# Side-chain substitutions in a minibinder against 3-dehydroquinate dehydratase

This site on bacterial 3-dehydroquinate dehydratase poses a mixed chemical problem. Hydrophobic side chains lie beside charged groups and the polar backbone of a strand, so a binder has to cover nonpolar surface while replacing the hydrogen bonds that buried polar groups lose to water.

Target sequence: MKKILVINGPNLNLLGSRDPEIYGNKNLQDVERMLNKFLVENKLEKEFEVQFFQSNHEGDLIDFIQDNTKDTHAIIINPGGLTTVGFPLLDALIDSSKLSIEVHISDIHKREEFRRNSIFPNYCVSQISGMGIEGYIQALSDICKYPTEKNNGI

Starting 65-residue minibinder: QQEWRFRRSIRAFFEMQDLLADHPGLSREEAEAEAERILRRVAREEGIDDPDYLEQMMRIFRNLQ

A model of the two together, with the target as the first chain:
Amino acid sequence: MKKILVINGPNLNLLGSRDPEIYGNKNLQDVERMLNKFLVENKLEKEFEVQFFQSNHEGDLIDFIQDNTKDTHAIIINPGGLTTVGFPLLDALIDSSKLSIEVHISDIHKREEFRRNSIFPNYCVSQISGMGIEGYIQALSDICKYPTEKNNGI
Amino acid sequence: QQEWRFRRSIRAFFEMQDLLADHPGLSREEAEAEAERILRRVAREEGIDDPDYLEQMMRIFRNLQ
Repeated sequence: MKKILVINGPNLNLLGSRDPEIYGNKNLQDVERMLNKFLVENKLEKEFEVQFFQSNHEGDLIDFIQDNTKDTHAIIINPGGLTTVGFPLLDALIDSSKLSIEVHISDIHKREEFRRNSIFPNYCVSQISGMGIEGYIQALSDICKYPTEKNNGI
Repeated sequence: QQEWRFRRSIRAFFEMQDLLADHPGLSREEAEAEAERILRRVAREEGIDDPDYLEQMMRIFRNLQ
């Protein structure tokens, strides 16, 4: 079983009750259900599982990564309010040595200038921005494609 | 629909990680030479033309060591 951590930073607990023109009307529980539905619909649920986590506290996010690193295959991260300032969280990703993909619900490059300079591209292999909650599904889809390419004589 | 902001290579990441797991006896210099070969082959096969790709993926590889 390959575990994928889906980690959500500060203020994302309010998704679904924030400005729907920017964020849509779905919440993080909806995102988690959609990710699990994606796995089932593609017959991936016996190979992959998602572990979903959100905190407004950077230390909680770091501890979550560290507590789960041994069993983790890949990480999907929406840093939320830590996008431009979460250097300790970035170091936790780096120290985990796990494949990491950065996701943003809104297009951070079309918002205020102070949101544009994410620090997470220094380690994450992709940044998906402005696809709404479908960005999480796209990240999961991308991850699930490559670990199953082990040559096993099929 | 918004586009990807950047997309390096998930495949290259896993191949570089497998390199280190499968060949723990390589020197740092040997491992980096092999990683560079992986990165260039993957870029060719996936059609990656980002001029920063090699430098940024190699930086990631150094963190995996």

The binder meets the target through its N-terminal loop, a short strand, and its first and third helices. All structures and changes in binding are computational predictions, not measurements. Each candidate is compared with the parent, the best design so far, and its substitutions carry forward only if it becomes the new parent.

## 1. L64R

Binder L64, at the end of the third helix, rests against target S97. With arginine there, the modelled interface deteriorates. R64 lies against target Y123 instead, and binder N63 loses contact with target I94. A long, charged side chain probably disturbs the seating of this helix end.

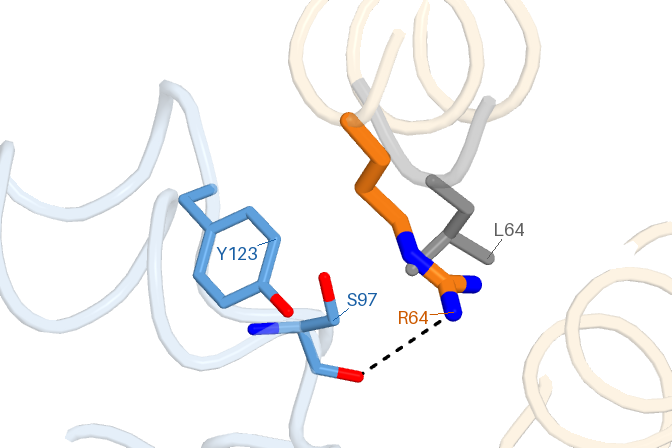
L64R beside target S97 and Y123, with the old side chain gray, the new one orange and target residues blue. In every panel, a dashed line is a polar contact in that particular model; only those that persist from model to model count as bonds in the text.

## 2. W4R

Arginine replaces the binder's loop residue W4, which covers target I128 and Q138. The modelled interface is essentially unchanged. R4 only grazes target Q127, which suggests that the tryptophan contributes little despite its size.

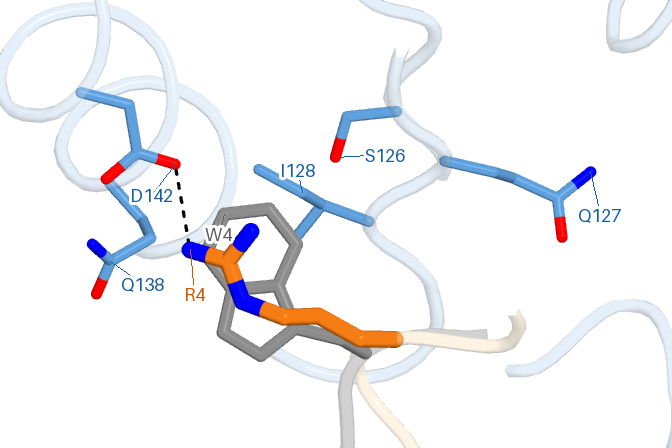
W4R with target Q127, I128 and Q138.

## 3. E3R+W4Y

In the same binder loop, E3 has no stable partner, while W4 meets target I128 and Q138. The paired substitutions improve the modelled interface, and this candidate becomes the parent.

R3 forms a backbone-to-backbone hydrogen bond with target S129, lies against M131 and hydrogen-bonds to Q138. Y4 keeps the contact with target I128 and adds hydrogen bonds to Q138 and D142. Tyrosine plausibly suits this boundary by offering both a ring and a hydroxyl, although its contribution cannot be separated from the arginine's.

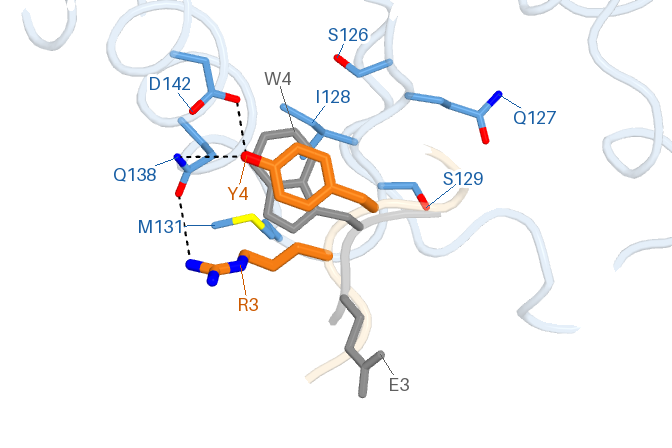
E3R+W4Y among target I128, S129, M131, Q138 and D142.

## 4. Q2P

Binder Q2, a loop residue that just brushes target S129, becomes proline. The modelled interface improves, giving a new parent. P2 sits against target Q138, and binder R3 gains contact with target G130. Proline restricts backbone rotation and may hold the loop in a shape that fits.

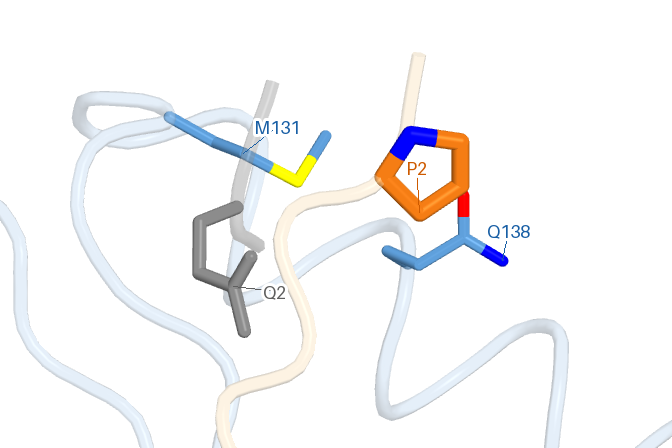
Q2P near target M131 and Q138, with the old binder laid onto the new pose.

## 5. Q56M

Q56, in the binder's third helix, makes marginal contact with target P121. Methionine leaves the modelled interface about level. M56 reaches target N122, but a nonpolar chain against a polar amide probably offers little gain.

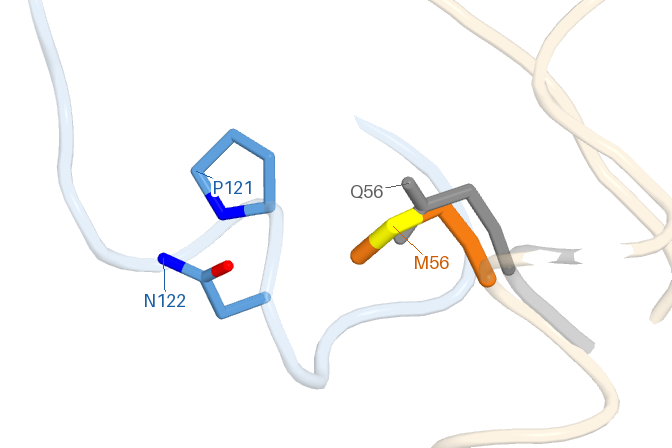
Q56M beside target P121 and N122.

## 6. R11E+R41F+I60M

This candidate alters each binder helix. R11 contacts target Y146 and hydrogen-bonds to the backbone of target N152, R41 skims target G153, and I60 rests on target Y123. The modelled interface deteriorates sharply. The binder cannot be placed reliably, so no contacts explain the loss. Charge reversal at position 11 or altered packing at 60 may contribute, but no substitution is isolated.

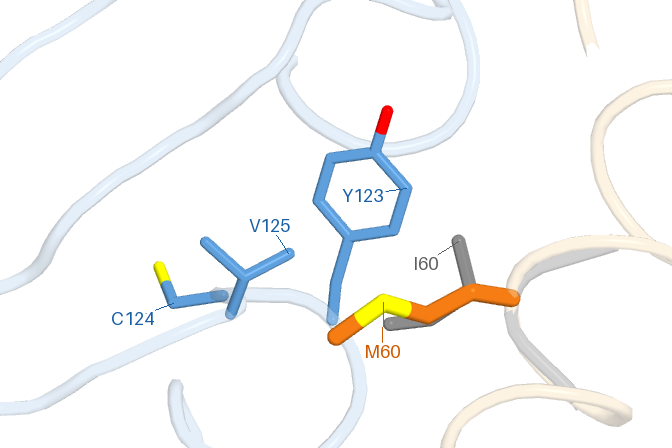
I60M near target Y123, C124 and V125, with the variant laid onto the parent's pose.

## 7. F6I+F13L+F14A

The binder's strand residue F6 spans target P121 and C124 through Q127. In the first helix, F13 covers target K98, L99, Y123 and V125, while F14 covers target H73, L99 and Y146. Severe deterioration of the modelled interface follows, with no dependable bound arrangement. Removing these rings together probably takes away much of the hydrophobic surface that positions the binder.

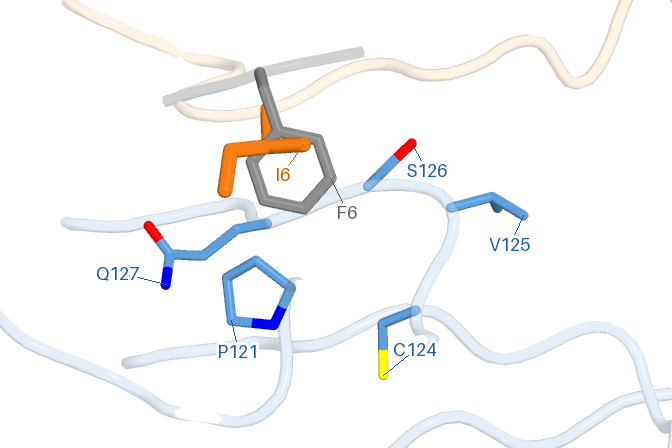
F6I with target P121 and C124 through Q127.

## 8. Y4W+F13Y

Binder Y4 touches target S126 and I128 and hydrogen-bonds to D142; binder F13 occupies the patch around target L99 and V125. Here the modelled interface deteriorates greatly.

W4 contacts target I128 and Q138 but lacks the D142 bond, and binder P2 leaves Q138. Y13 keeps its packing and adds hydrogen bonds to target Y123 and the backbone of S97 through L99. The lost D142 bond or the cost of burying a hydroxyl could outweigh those additions.

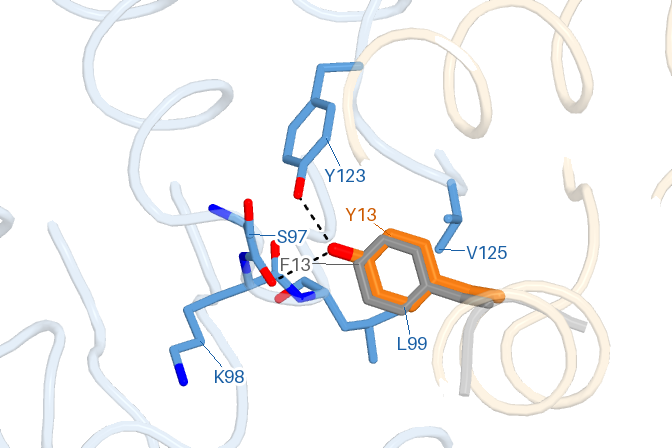
F13Y among target S97, K98, L99, Y123 and V125.

## 9. P2Q+I10P

Binder P2 meets target Q138, and I10, early in the first helix, lies against target L99, D142 and Y146. Replacing both brings a large deterioration of the modelled interface. Q2 has no steady partner, while P10 trades target D142 for V125. The reversion undoes an earlier gain, and proline may also distort the helix. A new salt bridge from binder R5 to target D107 evidently does not compensate.

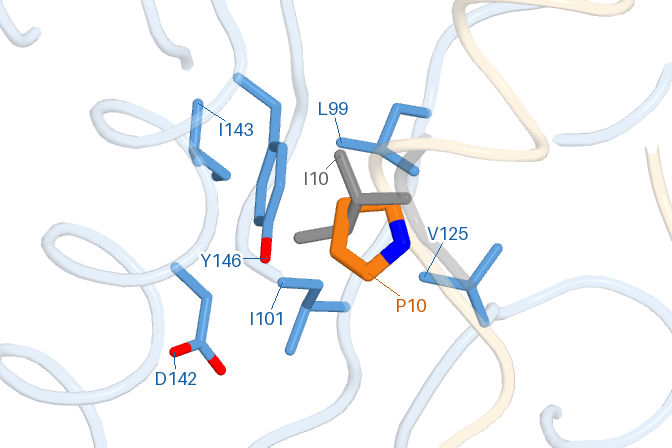
I10P among target L99, V125, D142 and Y146.

## 10. F6R

Besides covering target P121 and the adjacent strand, binder F6 pairs its backbone with target Q127. On substitution with arginine alone, the modelled interface deteriorates steeply. R6 keeps only glancing contacts, the backbone bond disappears, and binder R7 loses both target S126 and its salt bridge to D142. The ring appears to seat the binder strand for its neighbour as well.

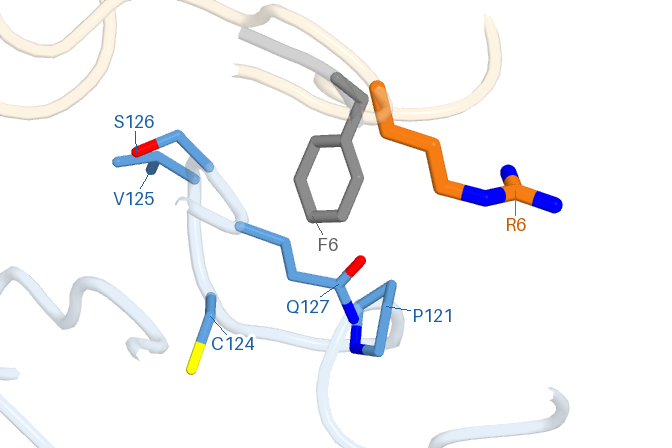
F6R beside target P121, V125, S126 and Q127.

## 11. Y4R+F6L+N63R

In the parent, Y4 hydrogen-bonds to target D142, F6 lies along the target strand, and N63 in the third helix touches target I94. The modelled interface deteriorates heavily. R4 forms a salt bridge with target D142 while binder R7 loses its own, and R63 still touches target I94. L6 loses target C124 and the Q127 backbone bond. A loosened strand is a plausible cause, though the effects are confounded.

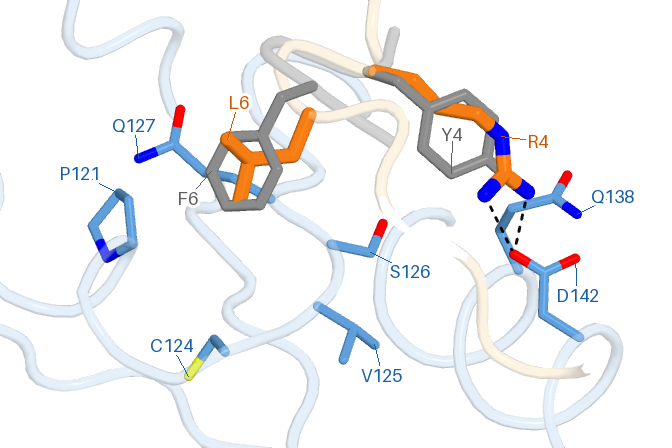
Y4R+F6L with target P121, C124, Q127, Q138 and D142.

## 12. P2K+R11F

Binder P2 rests on target Q138, while binder R11 engages target Y146 and the N152 backbone. With lysine and phenylalanine in their places, the modelled interface deteriorates markedly. K2 finds no lasting contact, and F11 keeps only target Y146. Binder R7 also sits near the like charge of target K145. A more flexible loop, the missing hydrogen bond and repulsion could each contribute.

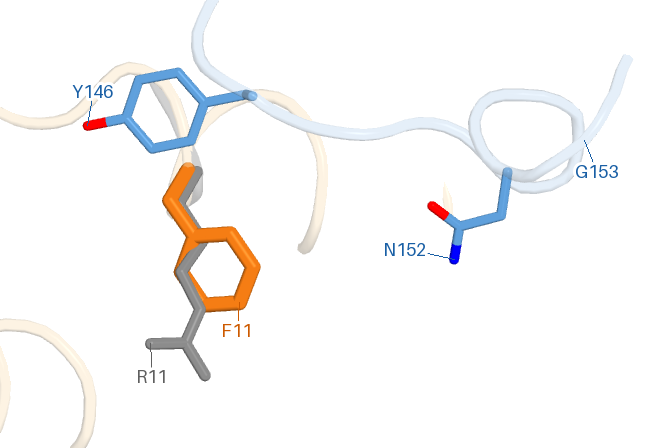
R11F near target Y146, N152 and G153.

## 13. M16L+Y53F+N63Y

Binder M16 and Y53, in the first and third helices, make no steady target contact; binder N63 touches target I94. The modelled interface improves, and all three substitutions enter the parent. Y63 spans target I94 and Y123, whereas L16 and F53 remain without stable contact. Broader aromatic packing is the most visible explanation, but the other substitutions could help through the binder's fold.

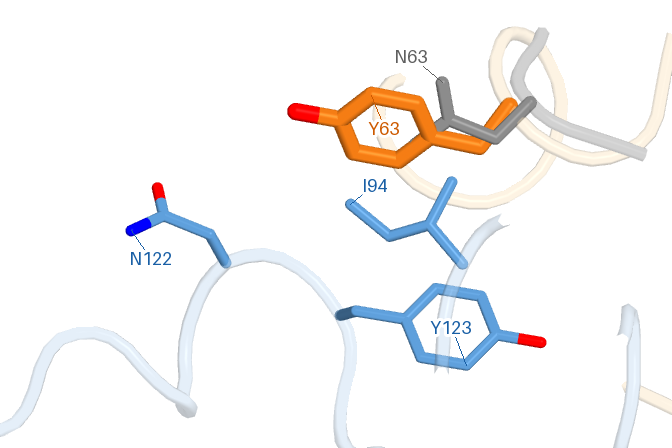
N63Y beside target I94, N122 and Y123.

## 14. F6Y+E15D

Binder F6 lies on the target strand, and E15 in the first helix grazes target Y146. The modelled interface holds steady. Y6 preserves the ring contacts and backbone pairing, adding hydrogen bonds to target E102 and the S126 backbone; D15 has no steady contact. The new bonds may only repay the cost of removing water from the hydroxyl.

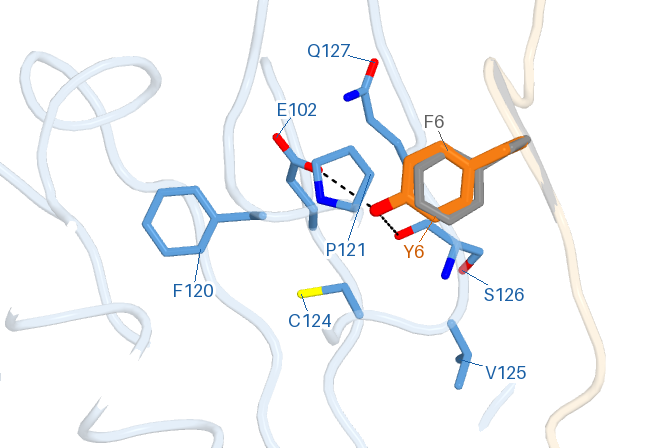
F6Y with target E102, P121, S126 and Q127.

## 15. F6N

Asparagine replaces the binder's F6 ring over target P121 and C124 through Q127. The modelled interface deteriorates. N6 makes only faint contacts and loses the backbone pairing, while binder R7 loses its salt bridge to target D142. Since asparagine is neutral, this suggests that loss of the ring matters even without an added charge.

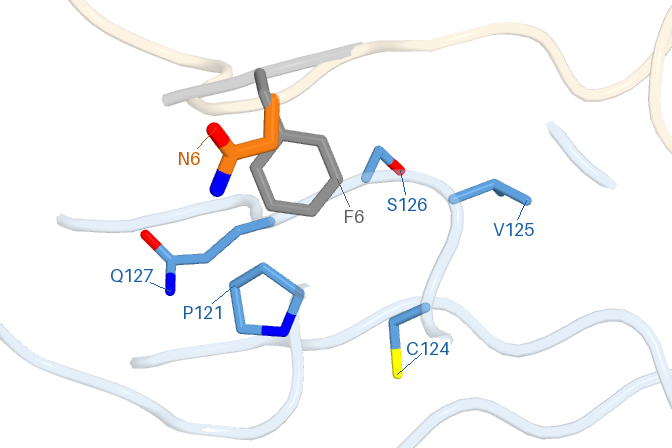
F6N near target P121, V125, S126 and Q127.

## 16. R11S

In the current parent, R11 of the first helix leans on target Y146. Shortening it to serine makes no appreciable difference to the modelled interface. S11 still touches target Y146, and binder R59 gains contact with target N122. Neither length nor positive charge seems essential at position 11.

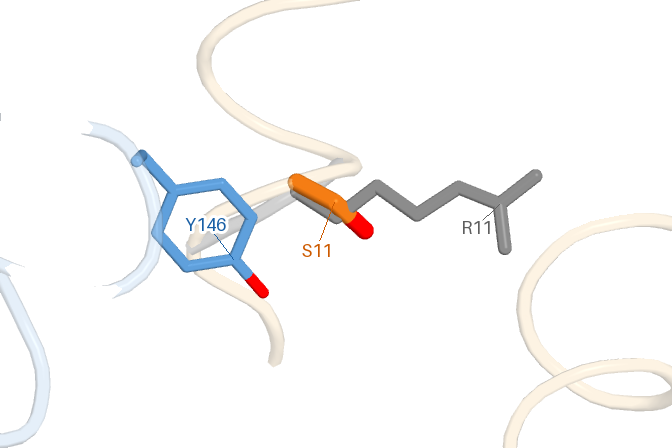
R11S beside target Y146.

## 17. F6I+F14D+L64I

Binder F6 covers the target strand, F14 meets target H73, L99 and Y146, and L64 touches target S97. The result is a deterioration of the modelled interface. I6 retains backbone pairing but contacts only target P121 and Q127, and binder R7 loses its salt bridge. D14 keeps only target Y146, while I64 adds target Y123. Reduced aromatic coverage is the likely cause, without singling out either ring.

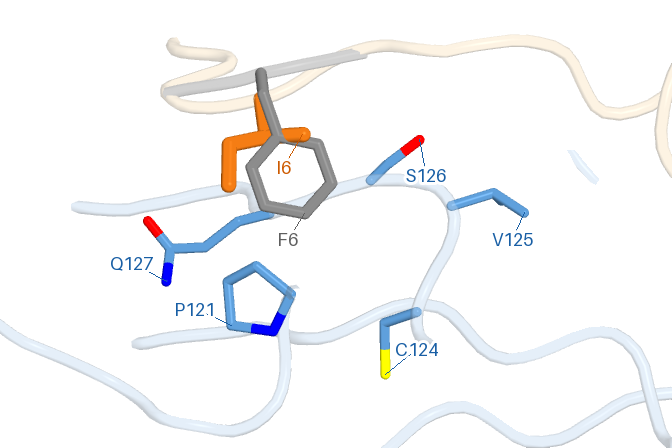
F6I alongside target P121, C124, V125, S126 and Q127.

## The best design and what the target favors

Candidate 13 is the best overall, carrying Q2P+E3R+W4Y+M16L+Y53F+N63Y. Its modelled interface is confidently predicted and greatly improved over the start.

Final sequence: QPRYRFRRSIRAFFELQDLLADHPGLSREEAEAEAERILRRVAREEGIDDPDFLEQMMRIFRYLQ

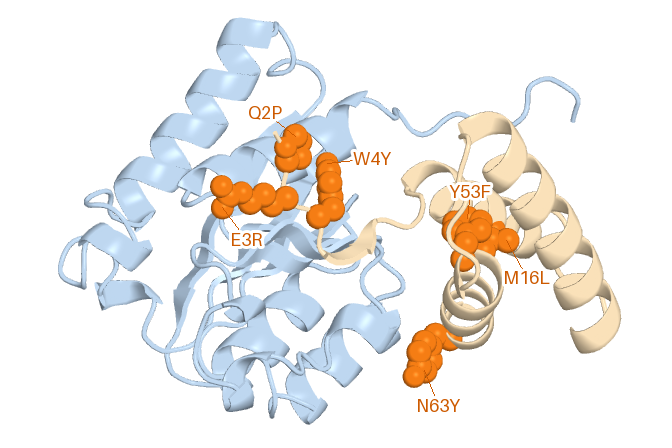
The final complex, with the target pale blue, the binder pale orange and side chains that differ from the start as orange spheres.

The predictions favor a binder whose backbone pairs with target V125, Q127 and S129, with an aromatic ring at binder position 6 and a salt bridge from binder R7 to target D142. In the preceding loop they favor proline at 2, and arginine at 3 together with tyrosine at 4.

Hydrophobic binder residues I10, F13 and F14 cover the patch around target L99, while I60, Y63 and L64 cover target I94, S97 and Y123. Support for most of these comes from contacts and combined substitutions. Binder positions 11 and 56 tolerate serine and methionine, respectively.

The predictions disfavor arginine or asparagine at binder position 6 and arginine at 64. With less certainty, they also disfavor aliphatic residues at 6, proline at 10 and replacement of the phenylalanines at 13 and 14. Overall they favor preserving ring packing and backbone pairing over simply adding hydrogen bonds.